How do you get a small protein to settle on a surface that mixes oil with charge? This site on a bacterial TfoX N-terminal domain-containing protein sets flexible methionines and aromatic rings beside arginines and a lysine, spread over strands and loops. A partner has to displace water from that surface and offer something in return. The candidate here is a helical minibinder of 69 residues.

The target sequence: MAWTKASQGMVDLFHACLPEGPGLERRRMFGQPCAFVNGNMFAGLLQEVAFARLPPTLHAALDAEFGVRHFEPMPGRPMRAYVVLPDAVLEDEGRYSELLQAAYAFTSAMPPKDKKPRKPRKT

The starting binder: SEDEELSEIATSIIEAMSRIHNAAEASGVLSPEQLERLKRIVQEQIGKFLFYRYERAAGEPELTKDLFQ

In silico complex, binder last:
């Protein structure tokens, strides 16, 4: 078995479609690109999957059009705030950019978080 | 940064688990059924690790847990 990374083309597209704005940080999770705002993740790539944290109205709209599913890094445990973006969206750079902007804006409303994880206290 | 170091360590662990599976397959010690069971076990453990890290990255694990109920 092999651990697959997103293609360079997917990575380049993701970075090209990311918005710019205050508090936005490009990070990596498991060696793959992720985007945070004020310490909260709003979008990223994991292997061949692109995901974004979107408000419920956009979830419903995307689901009605494509039948989308939630980001599910562990099978059987979906992260319901995060939509898996179908290939039709990724192939439409304008739409991908628009959704990433919406994800950035939606996630910006969350309380800021310390981006550096703290080690647990020993007991 | 600690986030980048933890992410690199986690990636190395995932790659090591994949190499363990591949080595067991190449050795010929395990039956096809045993290899498939090992693959499922490895994938399940990788999935738990991924979920833990992404849940924390999401910023509100308690709200996320409620949604996953």
């Amino acid at each position: 078995m092999a651990w697959t990374k997103a293609s360079q083309g997917m990575v380049d597209l993701f970075h090209a479609c990311l918005p710019e704005g205050p508090g936005l940080e490009r990070r990596r999770m498991f060696g793959q690109p992720c985007a945070f705002v004020n310490g909260n993740m709003f979008a990223g790539l994991l292997q061949e999957v692109a995901f974004a944290r979107l408000p419920p109205t956009l979830h419903a709209a995307l689901d009605a059009e494509f039948g989308v599913r939630h980001f599910e890094p562990m099978p059987g445990r979906p992260m319901r705030a995060y939509v898996v973006l179908p290939d039709a969206v990724l192939e439409d750079e304008g739409r991908y950019s628009e959704l990433l902007q919406a994800a950035y804006a939606f996630t910006s409303a969350m309380p800021p978080k310390d981006k550096k994880p703290r080690k647990p206290r020993k007991t | 940064s600690e986030d980048e170091e933890l992410s690199e360590i986690a990636t190395s662990i995932i790659e090591a688990m994949s190499r363990i599976h591949n080595a067991a397959e190449a050795s010929g010690v395990l039956s096809p059924e045993q290899l498939e069971r090992l693959k499922r076990i490895v994938q399940e453990q990788i999935g738990k690790f991924l979920f833990y890290r992404y849940e924390r990255a999401a910023g509100e694990p308690e709200l996320t847990k409620d949604l996953f109920q």

Every structure and outcome below is computed rather than measured, so treat each as a plausible prediction that has yet to be verified.

At the start, the binder's first helix lies along the target's M1, W3 and F30. Its second helix shares those residues and extends to a hydrophobic group that includes the target's M41, L46 and F71. Each trial mutates the running best, which is initially the starting binder.

Is L67→W an improvement over the running best? No, it's predicted to be on par. Position 67 sits in a loop near the binder's end, where neither leucine nor tryptophan keeps a steady hold on the target in this version. The larger ring apparently finds nothing useful to cover, and leucine stays.

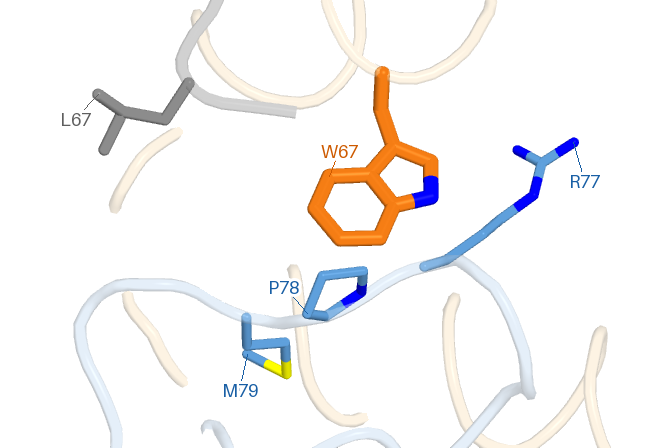
L67→W near the target's R77, P78 and M79, with the old binder laid onto the new pose, the old side chain gray, the new one orange and target residues blue. Dashes in these pictures mark polar contacts in a single prediction; the discussion ignores those that don't recur across predictions.

Does S18→V help, hurt or make no difference? It helps, according to the prediction. Serine in the first helix touches only the target's M1, while valine reaches both M1 and W3. A branched hydrocarbon probably suits those greasy neighbors better than a small hydroxyl does. V18 joins the running best.

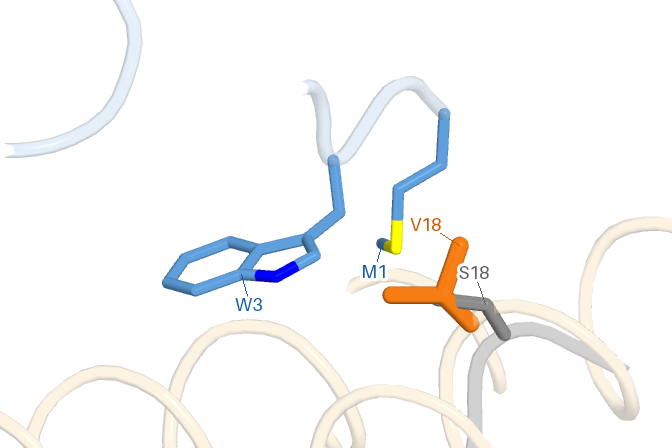
S18→V beside the target's M1 and W3.

Does D66→E make the binder stickier? No, it's modelled as about equally sticky. The mutation keeps the negative charge and lengthens this third-helix side chain by one carbon. Neither version makes a lasting contact with the target here, and aspartate is retained.

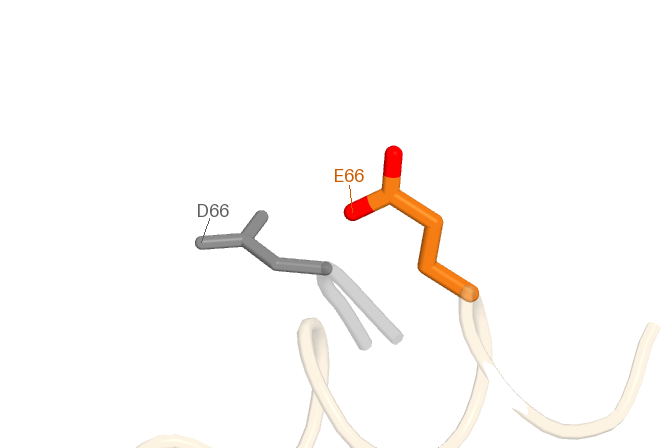
D66→E, with the old binder laid onto the new pose and no target residue near enough to draw.

Does E55→A improve on the running best? Yes, it's a predicted improvement. Both side chains only graze the target's M79 from the second helix, but contacts appear elsewhere: binder F51 settles against M79, and binder L63 gains a backbone hydrogen bond to the target's R77. Removing a charge beside the methionine may let this region sit closer, and alanine also favors helices. A55 is carried forward.

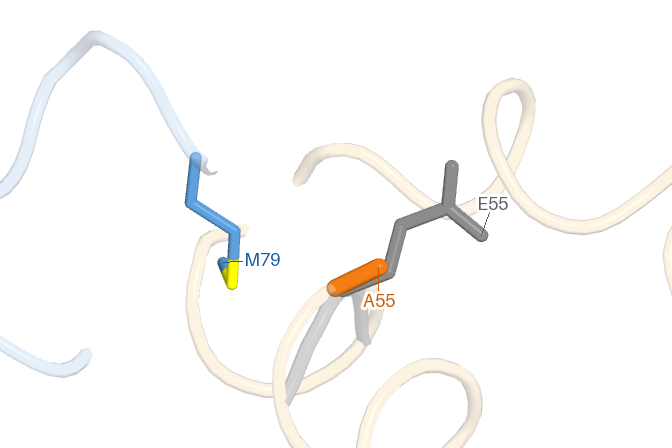
E55→A next to the target's M79.

How does I14→R with L50→R rate: helpful, harmful or neutral? Harmful, in the model. These residues, from the first and second helices, both rest on the target's W3 and F30. The arginines keep F30 but lose W3, and position 50 also loses the target's P73. Putting charge into this oily patch is the likely cost, though the blame can't be divided between the mutations. Neither is kept.

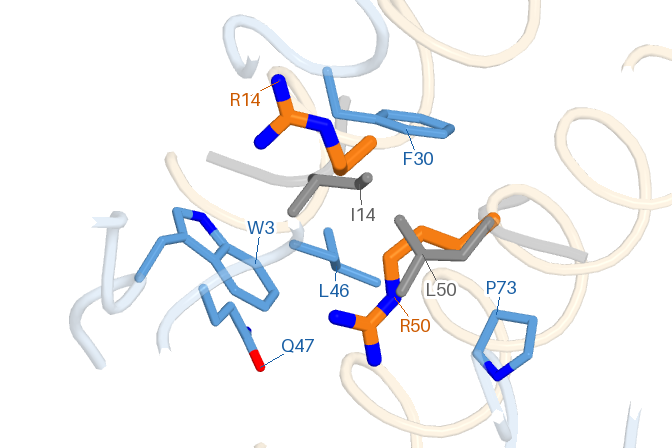
I14→R and L50→R among the target's W3, F30, L46, Q47 and P73.

Do A58→Y and L63→F make the binder stickier? No, it's predicted to be far less sticky. Binder A58, at the end of the second helix, nestles against the target's Y82 and makes a backbone hydrogen bond to the target's R53, while L63 in the third helix bonds to the target's R77. The variant can't be placed reliably, so its contacts are unknown. Tyrosine may be too bulky for alanine's space, but either mutation could be responsible, and both are dropped.

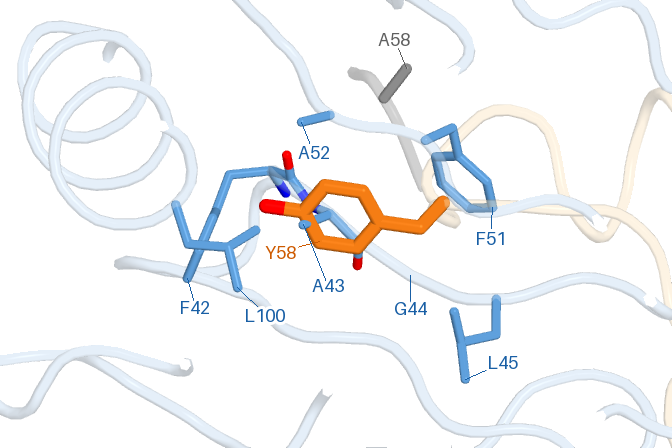
A58→Y, with the variant laid onto the earlier pose, near the target's F42, A43, G44, L45 and F51.

Is S7→A with H21→R an improvement? No, it's a computed step backward. In the first helix, alanine gives up serine's hydrogen bond to the backbone of the target's F30. Arginine trades histidine's packing against the target's M1 for a hydrogen bond to its backbone, while binder N22 and V42 lose their contacts with M1. Losses at either site could explain the result, so S7 and H21 remain.

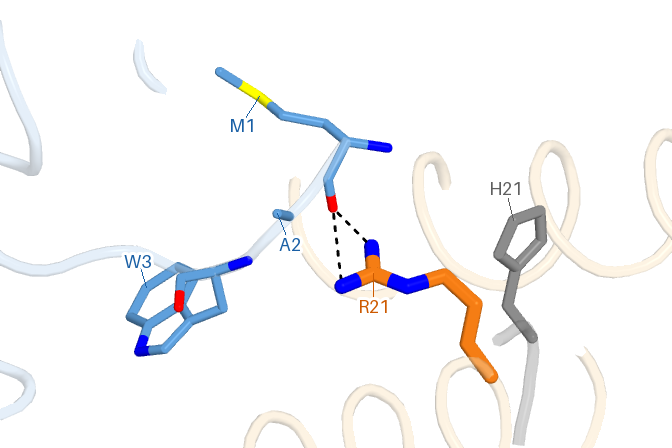
H21→R beside the target's M1, A2 and W3.

Do V18→E and L50→M together help, hurt or change little? They hurt predicted binding. Methionine preserves most of leucine's contacts, missing only the target's P73. Glutamate lets go of the target's M1 and W3, and binder H21, N22 and V42 lose M1 as well. That pattern suggests a charge is unwelcome at position 18, although glutamate isn't tested alone. The running best stands.

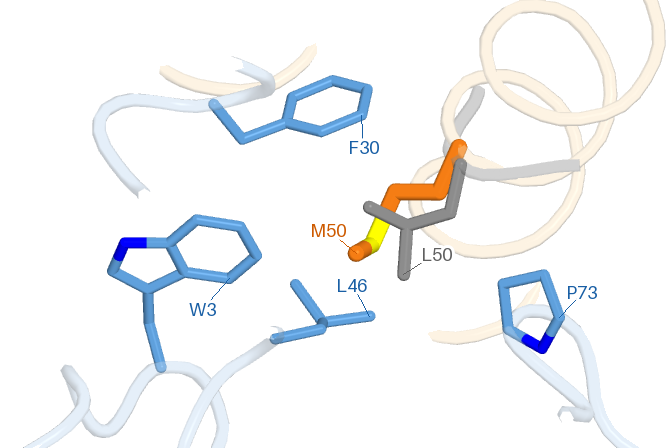
L50→M among the target's W3, F30, L46 and P73.

Is the binder stickier with R53→W? No, its expected grip is about the same. This second-helix arginine lies against the target's M29 and F30, whereas tryptophan touches only F30. A large aromatic ring seems to offer no more here than arginine's long hydrocarbon stem, so the mutation is left behind.

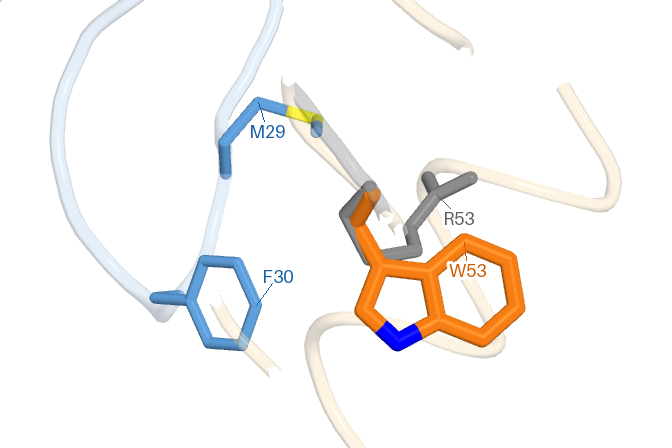
The binder's R53→W beside the target's M29 and F30.

Does L67→K improve on the running best? No, the prediction is a step backward. In the current design, this loop leucine rests on the target's M74 and R77. Lysine merely brushes R77, and binder L63 loses its backbone hydrogen bond to that residue. Lost hydrophobic contact and a positive charge beside an arginine are both plausible causes. Leucine stays.

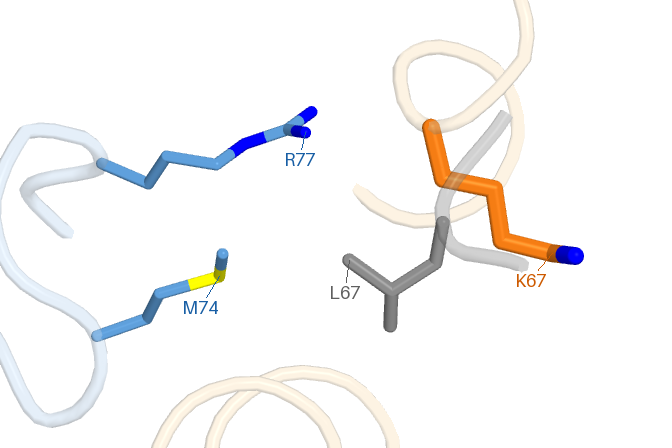
L67→K near the target's M74 and R77.

Is F49→M helpful, harmful or neutral? It's predicted to be helpful. Both phenylalanine and methionine only skim the target's F30 from the second helix, though binder E15 now touches the target's W3. The contacts at position 49 itself don't explain the gain. M49 becomes part of the running best.

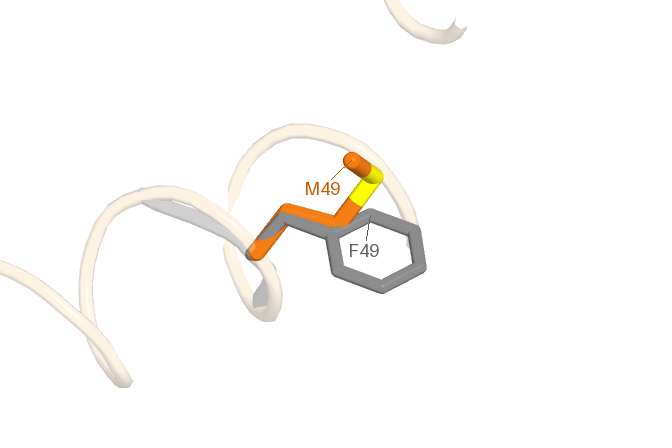
F49→M, with no target residue close enough to draw.

Do Y54→E and D66→W make a stickier binder? No, a far less sticky one, by the model's estimate. Binder Y54 reaches from the second helix into a pocket lined by the target's M29, F30, M41, L46, F51, F71, P73 and M79. Binder D66 by now forms a salt bridge with the target's R77. With both replaced, no dependable binding arrangement emerges. Burying a carboxylate in that pocket should be costly, but tryptophan's inability to form the salt bridge may matter too. Both mutations are discarded.

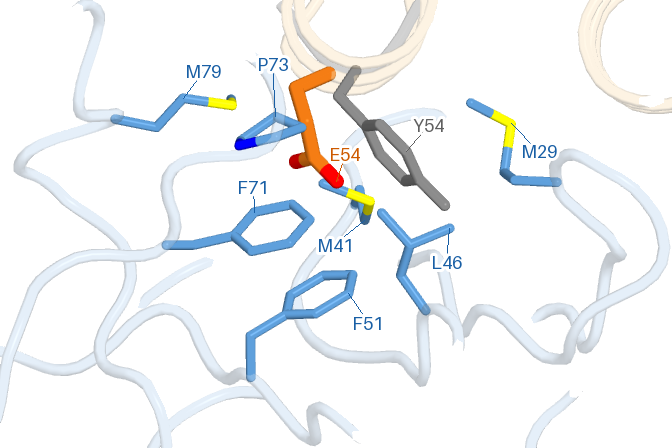
Y54→E, with the variant laid onto the earlier pose, amid target residues including M29, M41, L46, F51 and F71.

Is Y54→F an improvement? No, it's computed to be on par. Phenylalanine lacks tyrosine's hydroxyl yet touches all the same pocket residues, which suggests that the ring does the work. The running best keeps tyrosine.

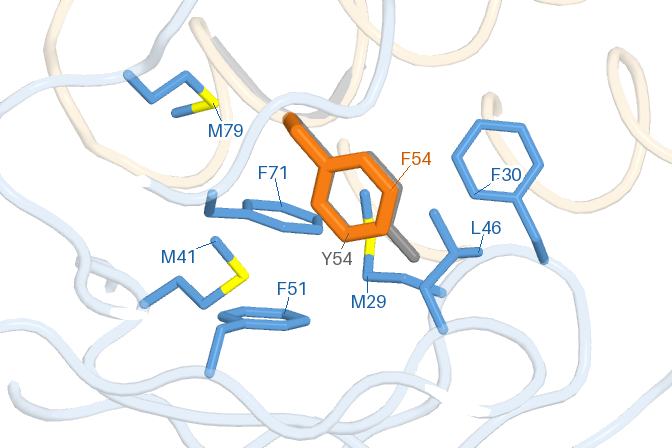
Y54→F surrounded by the target's M29, F30, M41, L46, F51, F71 and M79.

Does Y54→F paired with L63→E help, hurt or come out neutral? Neutral, in the prediction. The ring again fills the pocket, and glutamate at 63 retains the backbone hydrogen bond to the target's R77. A bond made by the main chain can survive a change of side chain, which probably explains the tolerance. Neither mutation is adopted.

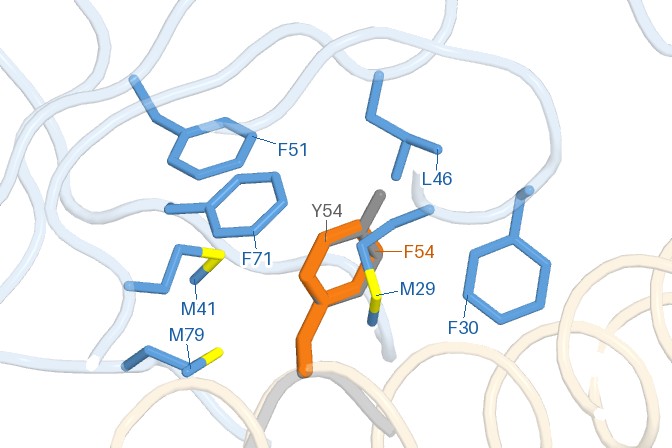
Y54→F in the paired variant, with the target's M29, F30, M41, L46, F51, F71 and M79.

Does Y54→K make the binder stickier? No, predicted binding is far weaker. Tyrosine's extensive packing gives way to a complex too uncertain to read contacts from. This time the mutation stands alone, so position 54 accounts for the drop. Taken with phenylalanine and glutamate, it suggests a pocket that wants a flat hydrophobic ring and accommodates charge poorly. Y54 stays.

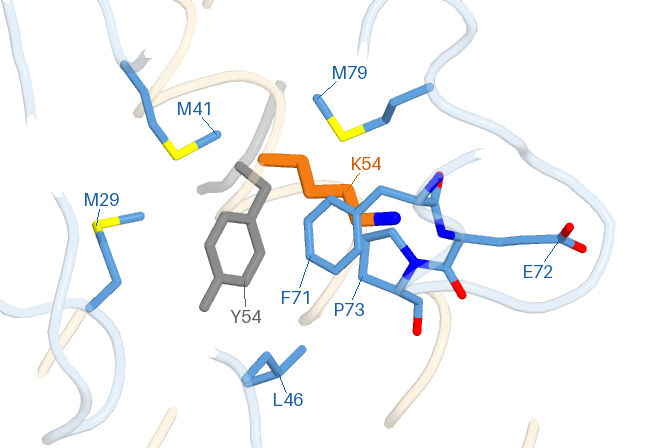
Y54→K, with the variant laid onto the earlier pose, near target residues including M29, M41, L46, F71 and M79.

Does L67→Y improve on the running best? No, the two are modelled as on par. Tyrosine gives up leucine's packing against the target's M74 and R77, keeping only a glancing touch on R77, and binder E15 slips off the target's W3. Since lysine loses similar packing and fares worse, its charge looks the likelier problem at this position. L67 is retained.

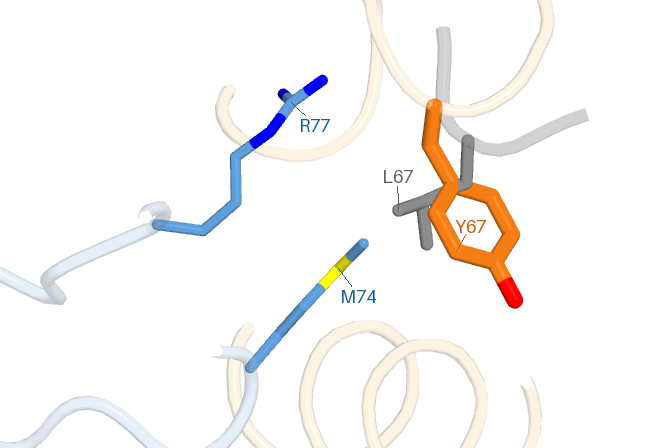
L67→Y near the target's M74 and R77.

How does G47→D rate: a help, a hindrance or neutral? It's predicted to be neutral. Glycine in the second helix hardly reaches the target's P73 and M74, while aspartate rests against M74 and P75. Meanwhile, binder L50 loses the target's P73, and binder E15 loses the target's W3. The gains and losses may cancel, and glycine stays.

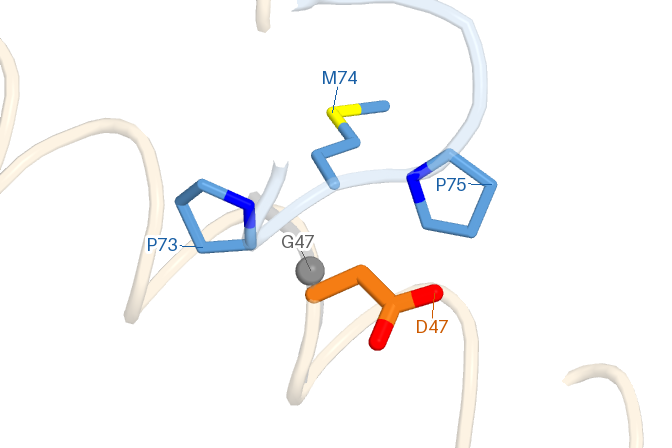
G47→D beside the target's P73, M74 and P75.

Do F51→Y and R53→H make the binder stickier? Yes, it's predicted to be stickier. Both second-helix positions keep their partners: the target's M74, R77 and M79 for position 51, and its F30 for position 53. Elsewhere, binder D3 and A57 gain contact with the target's M29 and binder E4 with its R28, although binder D66 loses its salt bridge. A subtle reseating may be responsible, but neither mutation can be credited alone. Both enter the running best.

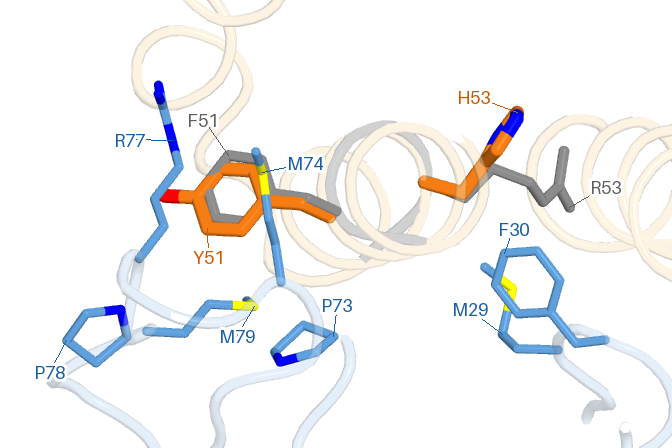
The binder's F51→Y and R53→H, with target residues including M29, F30, M74, R77 and M79.

Is H21→V an improvement? No, it's expected to bind about as well. Histidine and valine both lean on the target's M1 from the first helix. Either seems to supply enough surface for that flexible methionine, and histidine is kept.

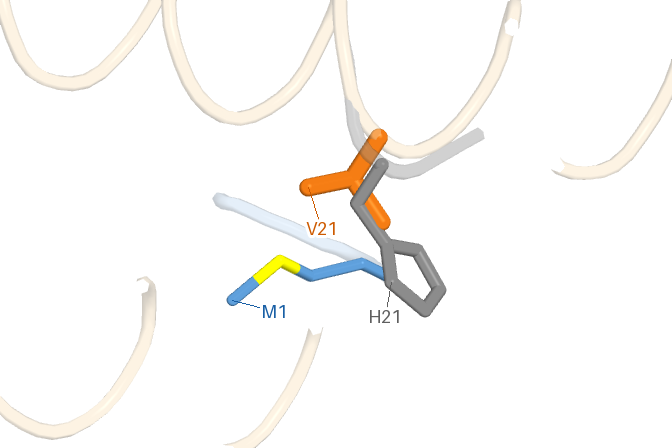
H21→V against the target's M1.

The best design overall combines S18→V, F49→M, F51→Y, R53→H and E55→A. Its predicted binding is far better than the starting binder's, and its interface is modelled with confidence.

The final sequence: SEDEELSEIATSIIEAMVRIHNAAEASGVLSPEQLERLKRIVQEQIGKMLYYHYARAAGEPELTKDLFQ

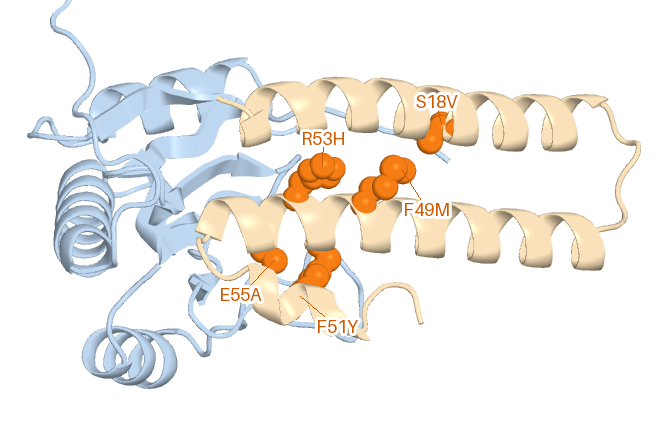
The whole final complex, with the target pale blue, the binder pale orange and the side chains that differ from the start as orange spheres.

So what does this target want from a binder? Most clearly, the predictions favor an aromatic ring at binder position 54, either tyrosine or phenylalanine, in the pocket around the target's M41, L46 and F71. They also favor hydrophobic side chains at binder positions 14, 18 and 50, covering the target's M1, W3 and F30. Binder S7 and N22 add hydrogen bonds to the target's backbone, and the small A57 and A58 sit close enough to bond through their own.

Around that core, the favored binder has alanine at 55, methionine at 49, and tyrosine at 51 together with histidine at 53. Extra bulk at 47, 66 or 67 brings no predicted gain. The things to avoid are charge at 54 and lysine at 67, beside the target's R77. Paired mutations add less certain warnings: keep charge away from 14, 18 and 50, avoid large rings at 58 and 63 together, and be wary of giving up serine at 7 while placing arginine at 21.